# A helical minibinder on an archaeal cyclophilin-like domain

The binder covered a largely aromatic surface of an archaeal cyclophilin TM1367-like domain-containing protein, where tryptophans and tyrosines lay beside prolines and several aspartates. All structures and binding outcomes described here were predicted by computation, and none was measured.

Target sequence: MRTMRIRITVEGKGHATGELDDRNPESARRIYDSLPIEGRALLWMEEVYFDIPLDLDYENPSDSASPGDISYWPPGYALCIFFGSTQPYSPVNHIGRITKNLELFFSVDEGDRIIIEREE

Starting binder sequence: MTAYERLSRPEQRRLLKRLFRRAIIATQVFYRNGYEDEAEELRELGLGFLEDDPFEEAEEFIDAAEELDENGFEEVEEALERMRETIEEFLEAQ

A model of the two together, with the target as the first chain:
């Protein structure tokens, strides 16, 4: 699988870099192919999420997460970024990881505009 | 056929997103204030939206959250009111 690198911008606050992986390869591919996407941040403890225009099913779900995980949450039709010790509300498809500037997400407030795009 | 099953797929999607948003808000107020057992009970009730009739499960969520909210957290009360409004809106669209 070719490296699928992404840029996550929190408007007015900065950007981070992520890389998609093969834990949920169809979900990752579908999301990558839909970029660019944008939304308004919602919070679940130390997780930022927002709904995206995709309706994906569970693939290889996990009920746990680590800081830096990028995931898709089917019940909320949402892209998720875990930045602390918070566990998912319910199982998620992990699709990648933040590789640079994870700390950015500690500054996110609800309603912040988040933009995800292919990098390069 | 239930009221939920009569909704179109886009309507079902909108309903579930709105219910989960309000359940998440209420649940994390309990976590943030140190009421972990109460928060976990509400989280498990919210999972019911996926398994059974979401209209009935949301009413159960509301009832449980009101009973658990001995402190009367304003954010919880507001989230539950928005949940009631959501239920009413979608049932009236029938």
């Amino acid at each position: 699988m070719r490296t699928m690198r992404i840029r996550i911008t929190v408007e007015g606050k900065g950007h981070a870099t992520g890389e998609l992986d093969d834990r949920n390869p169809e979900s990752a591919r579908r999301i990558y192919d839909s970029l660019p996407i944008e939304g308004r941040a919602l919070l679940w403890m130390e997780e930022v999420y927002f709904d995206i225009p995709l309706d994906l099913d569970y693939e290889n779900p996990s009920d746990s997460a680590s800081p830096g995980d990028i995931s898709y949450w089917p019940p909320g039709y949402a892209l998720c970024i875990f930045f602390g010790s918070t566990q998912p509300y319910s199982p998620v498809n992990h699709i990648g990881r933040i590789t640079k500037n994870l700390e950015l997400f500690f500054s996110v407030d609800e309603g912040d505009r988040i933009i995800i795009e292919r990098e390069e | 056929m239930t009221a939920y099953e009569r909704l179109s797929r886009p309507e079902q999607r909108r309903l579930l997103k709105r219910l989960f948003r309000r359940a998440i808000i209420a649940t994390q107020v309990f976590y943030r204030n140190g009421y972990e057992d109460e928060a976990e009970e509400l989280r498990e009730l919210g999972l019911g939206f996926l398994e059974d009739d979401p209209f009935e499960e949301a009413e159960e969520f509301i009832d449980a959250a009101e009973e658990l909210d001995e402190n009367g957290f304003e954010e919880v009360e507001e989230a539950l009111e928005r949940m009631r409004e959501t239920i009413e809106e979608f049932l009236e669209a029938q």

The binder's first helix ran from target Asp51 and Tyr77 to Trp44 and Met45, while its second helix met target Pro75 and Tyr89. In each trial, a script mutated the parent, meaning the best binder so far, and the variant was compared with it. Mutations were carried forward only where stated.

## Around target Trp44 and Tyr89

Trial 1 changed threonine 27 to lysine and arginine 43 to lysine. Thr27 had rested on target Trp44, while Arg43 lay against target Tyr89 and hydrogen-bonded to its backbone. Predicted affinity decreased sharply. No reliable binding position emerged, perhaps because a long, charged lysine fitted poorly beside the tryptophan, although losing the arginine may also have mattered.

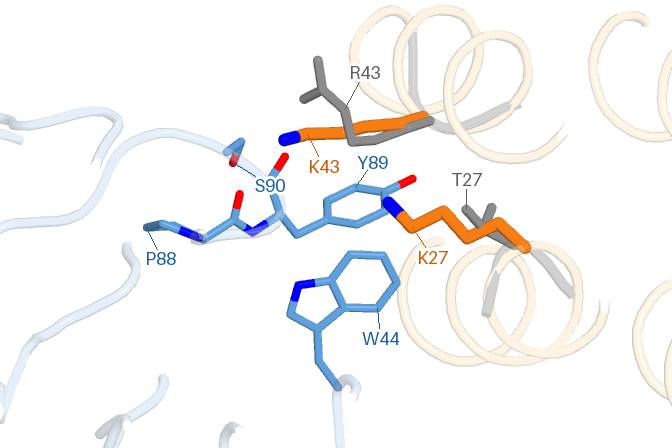
Threonine 27 to lysine and arginine 43 to lysine, overlaid on the parent's pose near target Trp44 and Tyr89, with old side chains gray, new ones orange and target residues blue. These views use one predicted model apiece and draw its polar contacts as dashes; the text goes by what most predictions agree on, which may be fewer bonds.

Trial 2 changed threonine 27 to glutamate and leucine 47 to alanine, replacing residues that touched target Trp44 and Tyr89, respectively. The variant was far inferior by the score and could not be placed with confidence. Burying a charge beside aromatic rings and removing hydrophobic surface were both plausible costs.

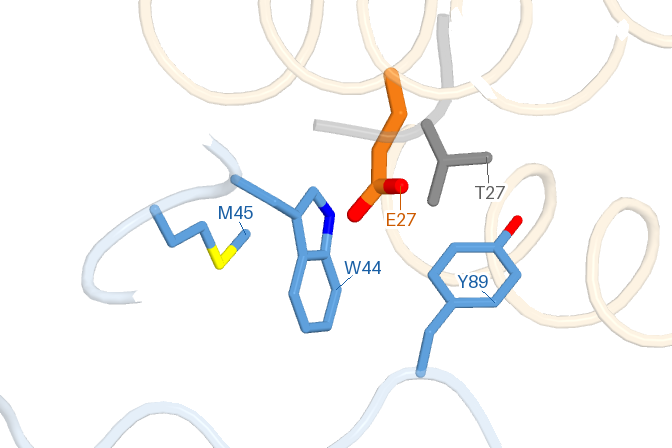
Threonine 27 to glutamate, with target Trp44, Met45 and Tyr89.

Trial 3 changed threonine 27 to serine and glycine 46 to alanine. Thr27 had contacted target Trp44, and Gly46 had only grazed target Tyr89. The variant outperformed the parent in silico and replaced it. Ser27 touched both rings and hydrogen-bonded to Tyr89, which now met Ala46 and lost binder Leu47. Binder Arg9 and Arg13 gained salt bridges to target Asp57 and Asp55, respectively. A small hydroxyl side chain and an added methyl group probably seated the tyrosine better, though their contributions were not separated.

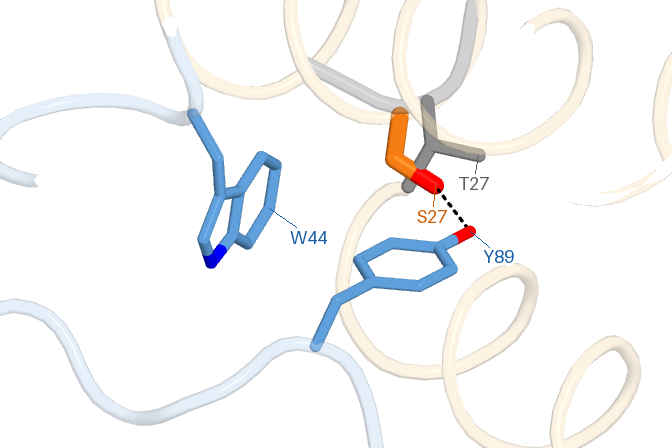
Threonine 27 to serine, with target Trp44 and Tyr89.

Trial 4 changed glutamate 11 to glutamine, isoleucine 24 to valine, asparagine 71 to aspartate and leucine 91 to glutamate. Only Ile24 had made steady contacts, with target Trp44, Trp73 and Tyr89. Predicted affinity increased, and all four mutations were kept. Val24 added target Tyr49 to those partners, while binder Arg21 exchanged bonds with target Tyr49 and Glu110 for a salt bridge to Asp51. The smaller valine may have settled more closely among the rings, but the other mutations could have contributed.

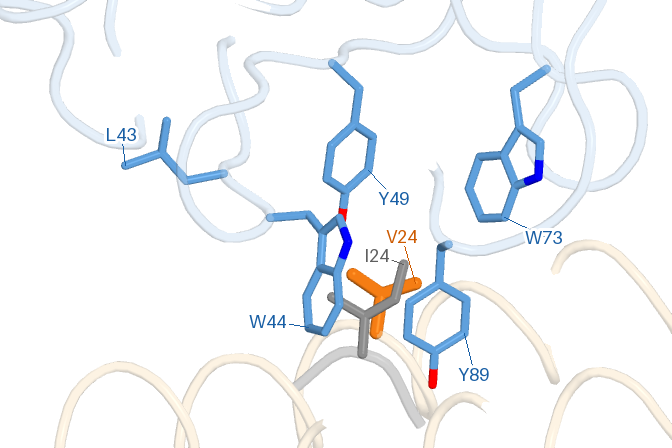
Isoleucine 24 to valine, with target Trp44, Tyr49, Trp73 and Tyr89.

## The flanks at target Met45 and Asp51

Trial 5 changed tyrosine 31 to phenylalanine and phenylalanine 61 to leucine. Tyr31 had leaned on target Met45, and Phe61 had brushed target Tyr89. The variant was comparable by the score, so the parent stayed. Phe31 still met Met45, while Leu61 made no lasting contact, suggesting that the binder's tyrosine hydroxyl was dispensable.

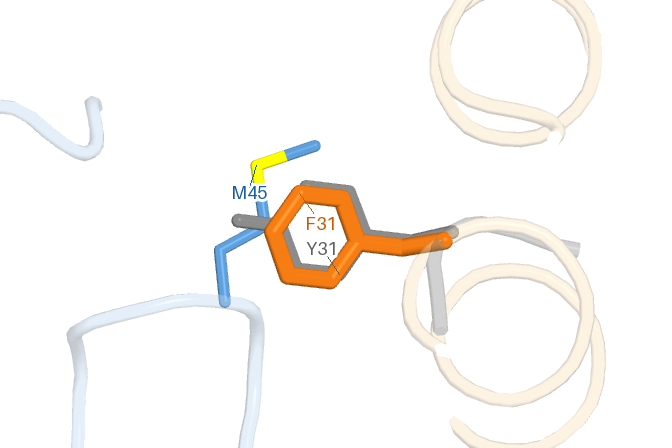
Tyrosine 31 to phenylalanine, with target Met45.

Trial 6 changed leucine 16 to valine and lysine 17 to valine. Leu16 had skimmed target Pro75, while Lys17 formed a salt bridge with target Asp51 and touched Tyr77. The variant greatly underperformed in silico. Val17 reached both of the lysine's partners but could not pair charges, and the binder shifted. The lost bridge, or two adjacent valines with their modest helix preference, may have been responsible.

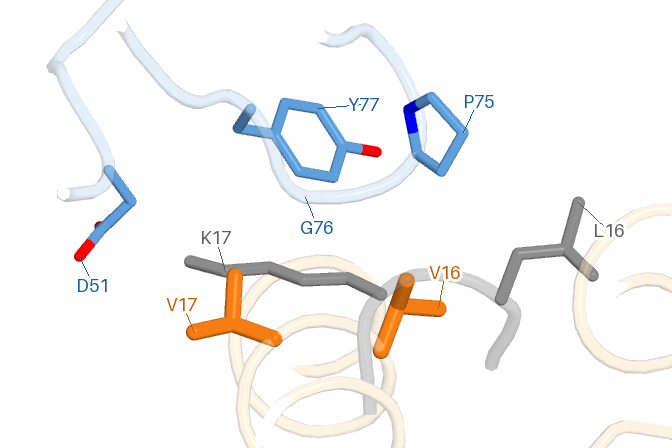
Lysine 17 to valine and leucine 16 to valine, with target Asp51, Pro75 and Tyr77.

## The aromatic center

Trial 7 changed arginine 21 to leucine and serine 27 to aspartate. Arg21 had touched target Leu42 and paired with Asp51, and Ser27 had hydrogen-bonded to target Tyr89. Predicted affinity fell steeply. Leu21 made only glancing contacts. Asp27 kept the serine's interactions, but binder Ala23 lost its packing and backbone hydrogen bond to Tyr89. The missing salt bridge and a partly buried carboxylate were both likely penalties.

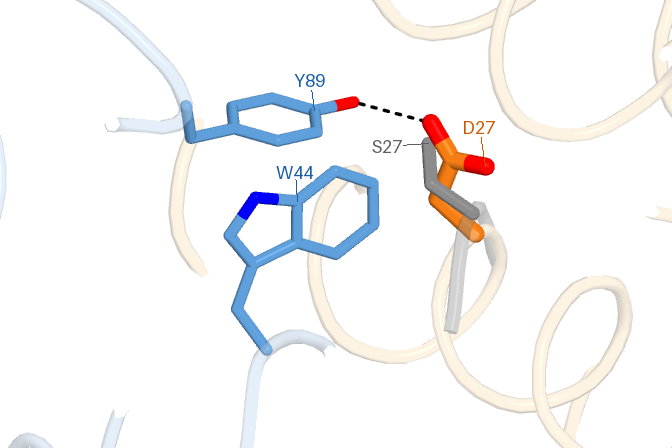
Serine 27 to aspartate, with target Trp44 and Tyr89.

Trial 8 changed phenylalanine 20 to arginine and arginine 43 to leucine. Phe20 had nestled among target Trp73, Pro75, Tyr89 and Ser90, while Arg43 engaged target Trp44 and Tyr89. The result was far inferior by the score, with no dependable pose. A charge probably suited the phenylalanine's site poorly, and leucine could not supply the arginine's hydrogen bond.

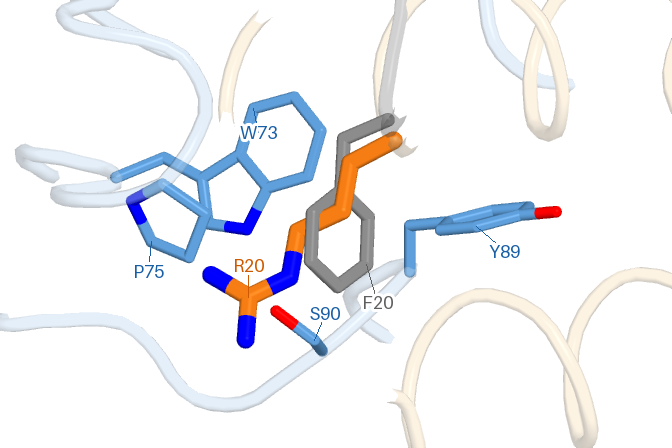
Phenylalanine 20 to arginine, overlaid on the parent's pose near target Trp73, Pro75, Tyr89 and Ser90.

Trial 9 changed phenylalanine 20 to valine, valine 24 to leucine, glutamine 28 to tyrosine and leucine 50 to glutamine. Phe20 and Val24 had covered the target's central rings, Gln28 had hydrogen-bonded to the backbone of target Met45, and Leu50 had met target Pro75. Predicted affinity decreased greatly, and the binder's placement became uncertain. Reshaping so much of the interface presumably spoiled the fit, but no single mutation could be blamed.

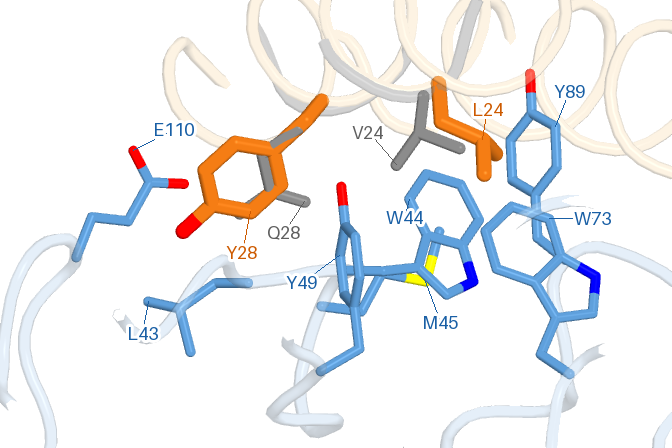
Valine 24 to leucine and glutamine 28 to tyrosine, overlaid on the parent's pose near target Trp44, Met45, Trp73 and Tyr89.

## The acidic edge and neighboring rings

Trial 10 changed arginine 13 to valine and alanine 46 to tryptophan. Arg13 had bridged target Asp55 and Asp57 and hydrogen-bonded to Tyr77, while Ala46 sat against target Tyr89. The variant underperformed badly in silico and yielded no trustworthy complex. Valine could not form salt bridges, and tryptophan was probably too large for the alanine's space.

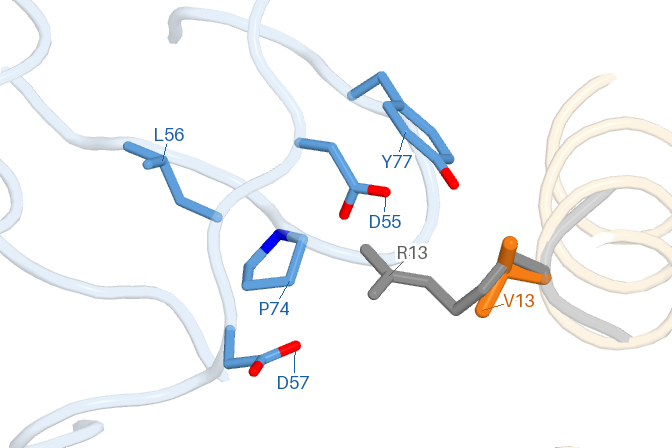
Arginine 13 to valine, overlaid on the parent's pose near target Asp55, Asp57 and Tyr77.

Trial 11 changed serine 27 to tyrosine and phenylalanine 61 to tyrosine. Ser27 had contacted target Trp44 and Tyr89, and Phe61 had scarcely reached the latter. By the score, the variant was much inferior. Tyr27 extended to target Met45 but lacked the hydrogen bond to Tyr89, and Tyr61 had no stable contact. The binder moved, losing salt bridges to target Asp51 and Asp55, possibly because the bulky Tyr27 displaced it.

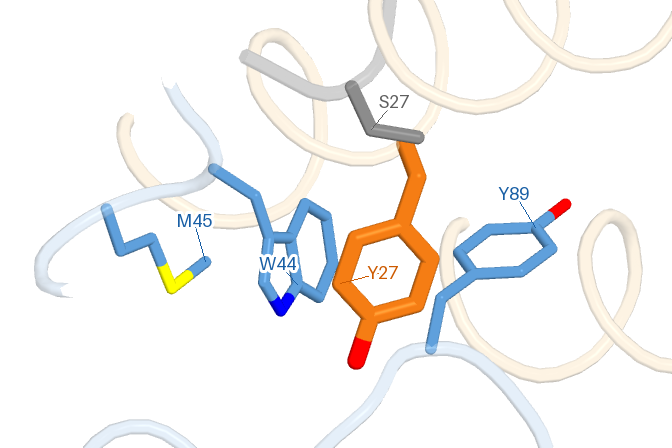
Serine 27 to tyrosine, with target Trp44, Met45 and Tyr89.

Trial 12 changed leucine 16 to proline and phenylalanine 20 to tyrosine. Leu16 had lightly touched target Pro75, and Phe20 had occupied the adjoining aromatic site. A large decrease in predicted affinity followed. Tyr20 retained the phenylalanine's partners, but Pro16 made no steady contact and binder Arg13 lost hold of target Tyr77. Proline, which lacks a backbone amide hydrogen, may have distorted the helix, though a cost from the added hydroxyl remained possible.

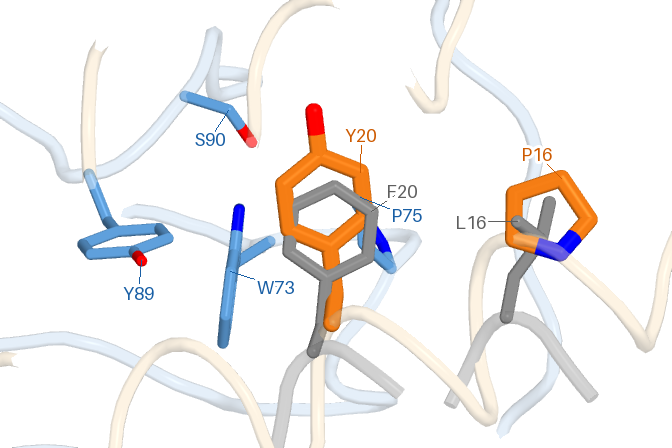
Phenylalanine 20 to tyrosine and leucine 16 to proline, with target Trp73, Pro75, Tyr89 and Ser90.

Trial 13 changed arginine 21 to lysine and tyrosine 31 to proline. Arg21 had contacted target Leu42 and Asp51, and Tyr31 had covered target Met45. The variant underperformed by a wide margin in silico. Lys21 kept the salt bridge and packed against target Tyr49, while Pro31 still touched Met45. These contacts explained little, and strain from proline in the helix was a plausible cause.

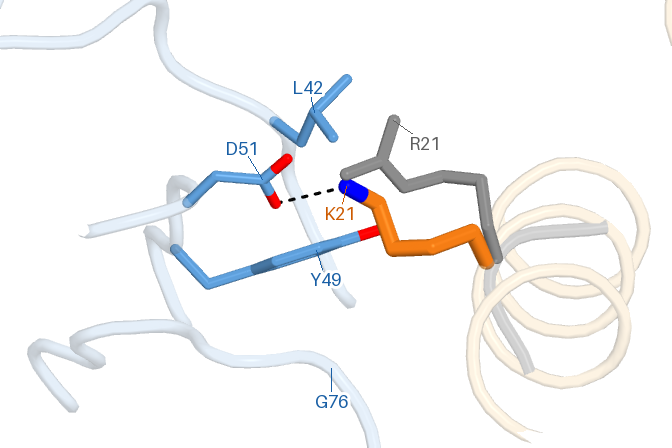
Arginine 21 to lysine, with target Leu42, Tyr49 and Asp51.

Trial 14 changed arginine 13 to lysine and valine 29 to alanine. Arg13 had engaged target Asp55, Asp57 and Tyr77, whereas Val29 had no regular target partner. The variant was superior by the score and became the parent. Lys13 preserved both salt bridges and the packing on Tyr77, without the hydrogen bond, and Ala29 stayed off the interface. The contacts did not explain the gain, which might have reflected alanine's stronger helix preference.

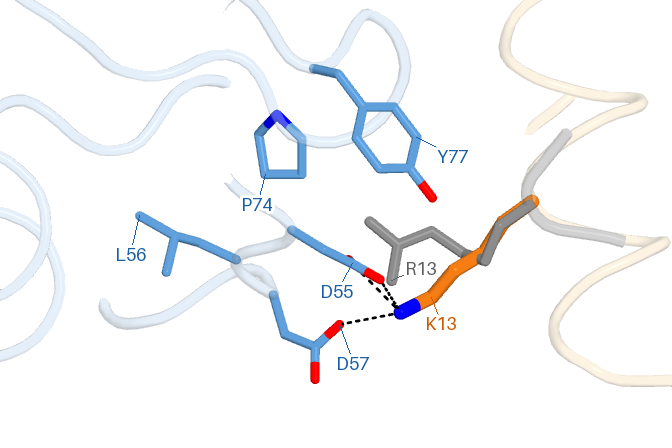
Arginine 13 to lysine, with target Asp55, Asp57 and Tyr77.

## The second helix over target Pro75 and Tyr89

Trial 15 changed serine 27 to asparagine, tyrosine 31 to glutamine, leucine 42 to phenylalanine and leucine 50 to arginine. Ser27 had bonded to target Tyr89, which binder Leu42 grazed, while Tyr31 and Leu50 had met target Met45 and Pro75, respectively. Predicted affinity dropped sharply, and no convincing pose remained. Crowding near Tyr89 or polar groups at hydrophobic contacts could have accounted for this.

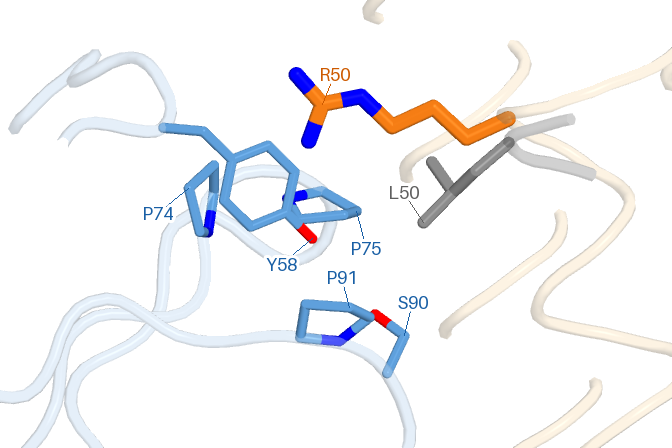
Leucine 50 to arginine, overlaid on the parent's pose near target Tyr58, Pro75 and Pro91.

Trial 16 changed alanine 23 to asparagine, arginine 43 to histidine, alanine 46 to phenylalanine and leucine 50 to glutamate. The first three had surrounded target Tyr89, and Leu50 had rested on target Pro75. The variant was far inferior by the score. His43 touched target Trp44 and Tyr89 without the backbone hydrogen bond, and the other three new residues lost steady contact. Larger replacements for the alanines may have prevented a close approach, and glutamate was probably a poor partner for proline.

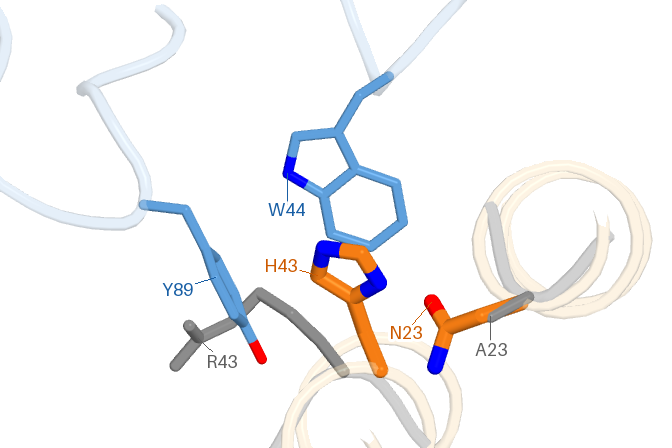
Arginine 43 to histidine and alanine 23 to asparagine near target Trp44 and Tyr89, with the parent overlaid on the variant's pose.

## The whole interface

The best design came from trial 14 and also carried the mutations of trials 3 and 4. It far outperformed the starting binder in silico, and its interface was predicted with confidence.

Final binder sequence: MTAYERLSRPQQKRLLKRLFRRAVIASQAFYRNGYEDEAEELRELALGFLEDDPFEEAEEFIDAAEELDEDGFEEVEEALERMRETIEEFEEAQ

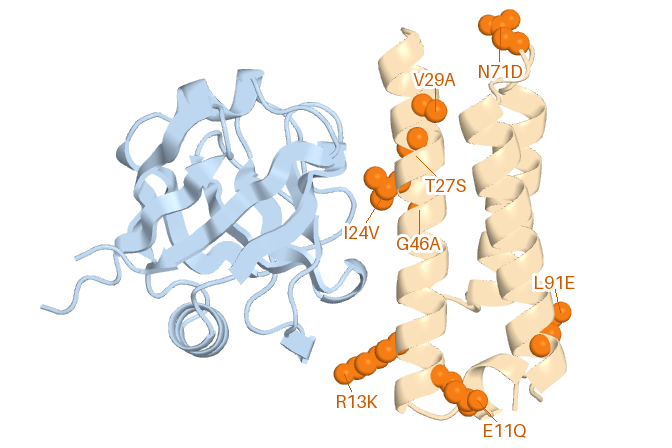
The final complex, with the target pale blue, the binder pale orange and side chains that differ from the start as orange spheres.

Because every trial combined mutations, the preferences of individual positions remained inferences. On the target's aromatic center, the predictions favored phenylalanine at binder position 20 and a compact hydrophobic residue such as valine at 24. Around target Tyr89, they favored small side chains, with serine at 27 and alanines at 23 and 46, together with Arg43 to reach the target backbone.

Toward the edges, they favored positive charges at binder positions 13, 17 and 21, facing target Asp55, Asp57 and Asp51. Binder Gln28 supplied a hydrogen bond to the backbone of target Met45, either tyrosine or phenylalanine at 31 covered that methionine, and Leu50 provided a hydrophobic partner for target Pro75. The predictions disfavored designs with bulk or charge at 27, large residues at 23 or 46, charge at 20 or 50, hydrophobic replacements for the basic residues, or proline within the first helix.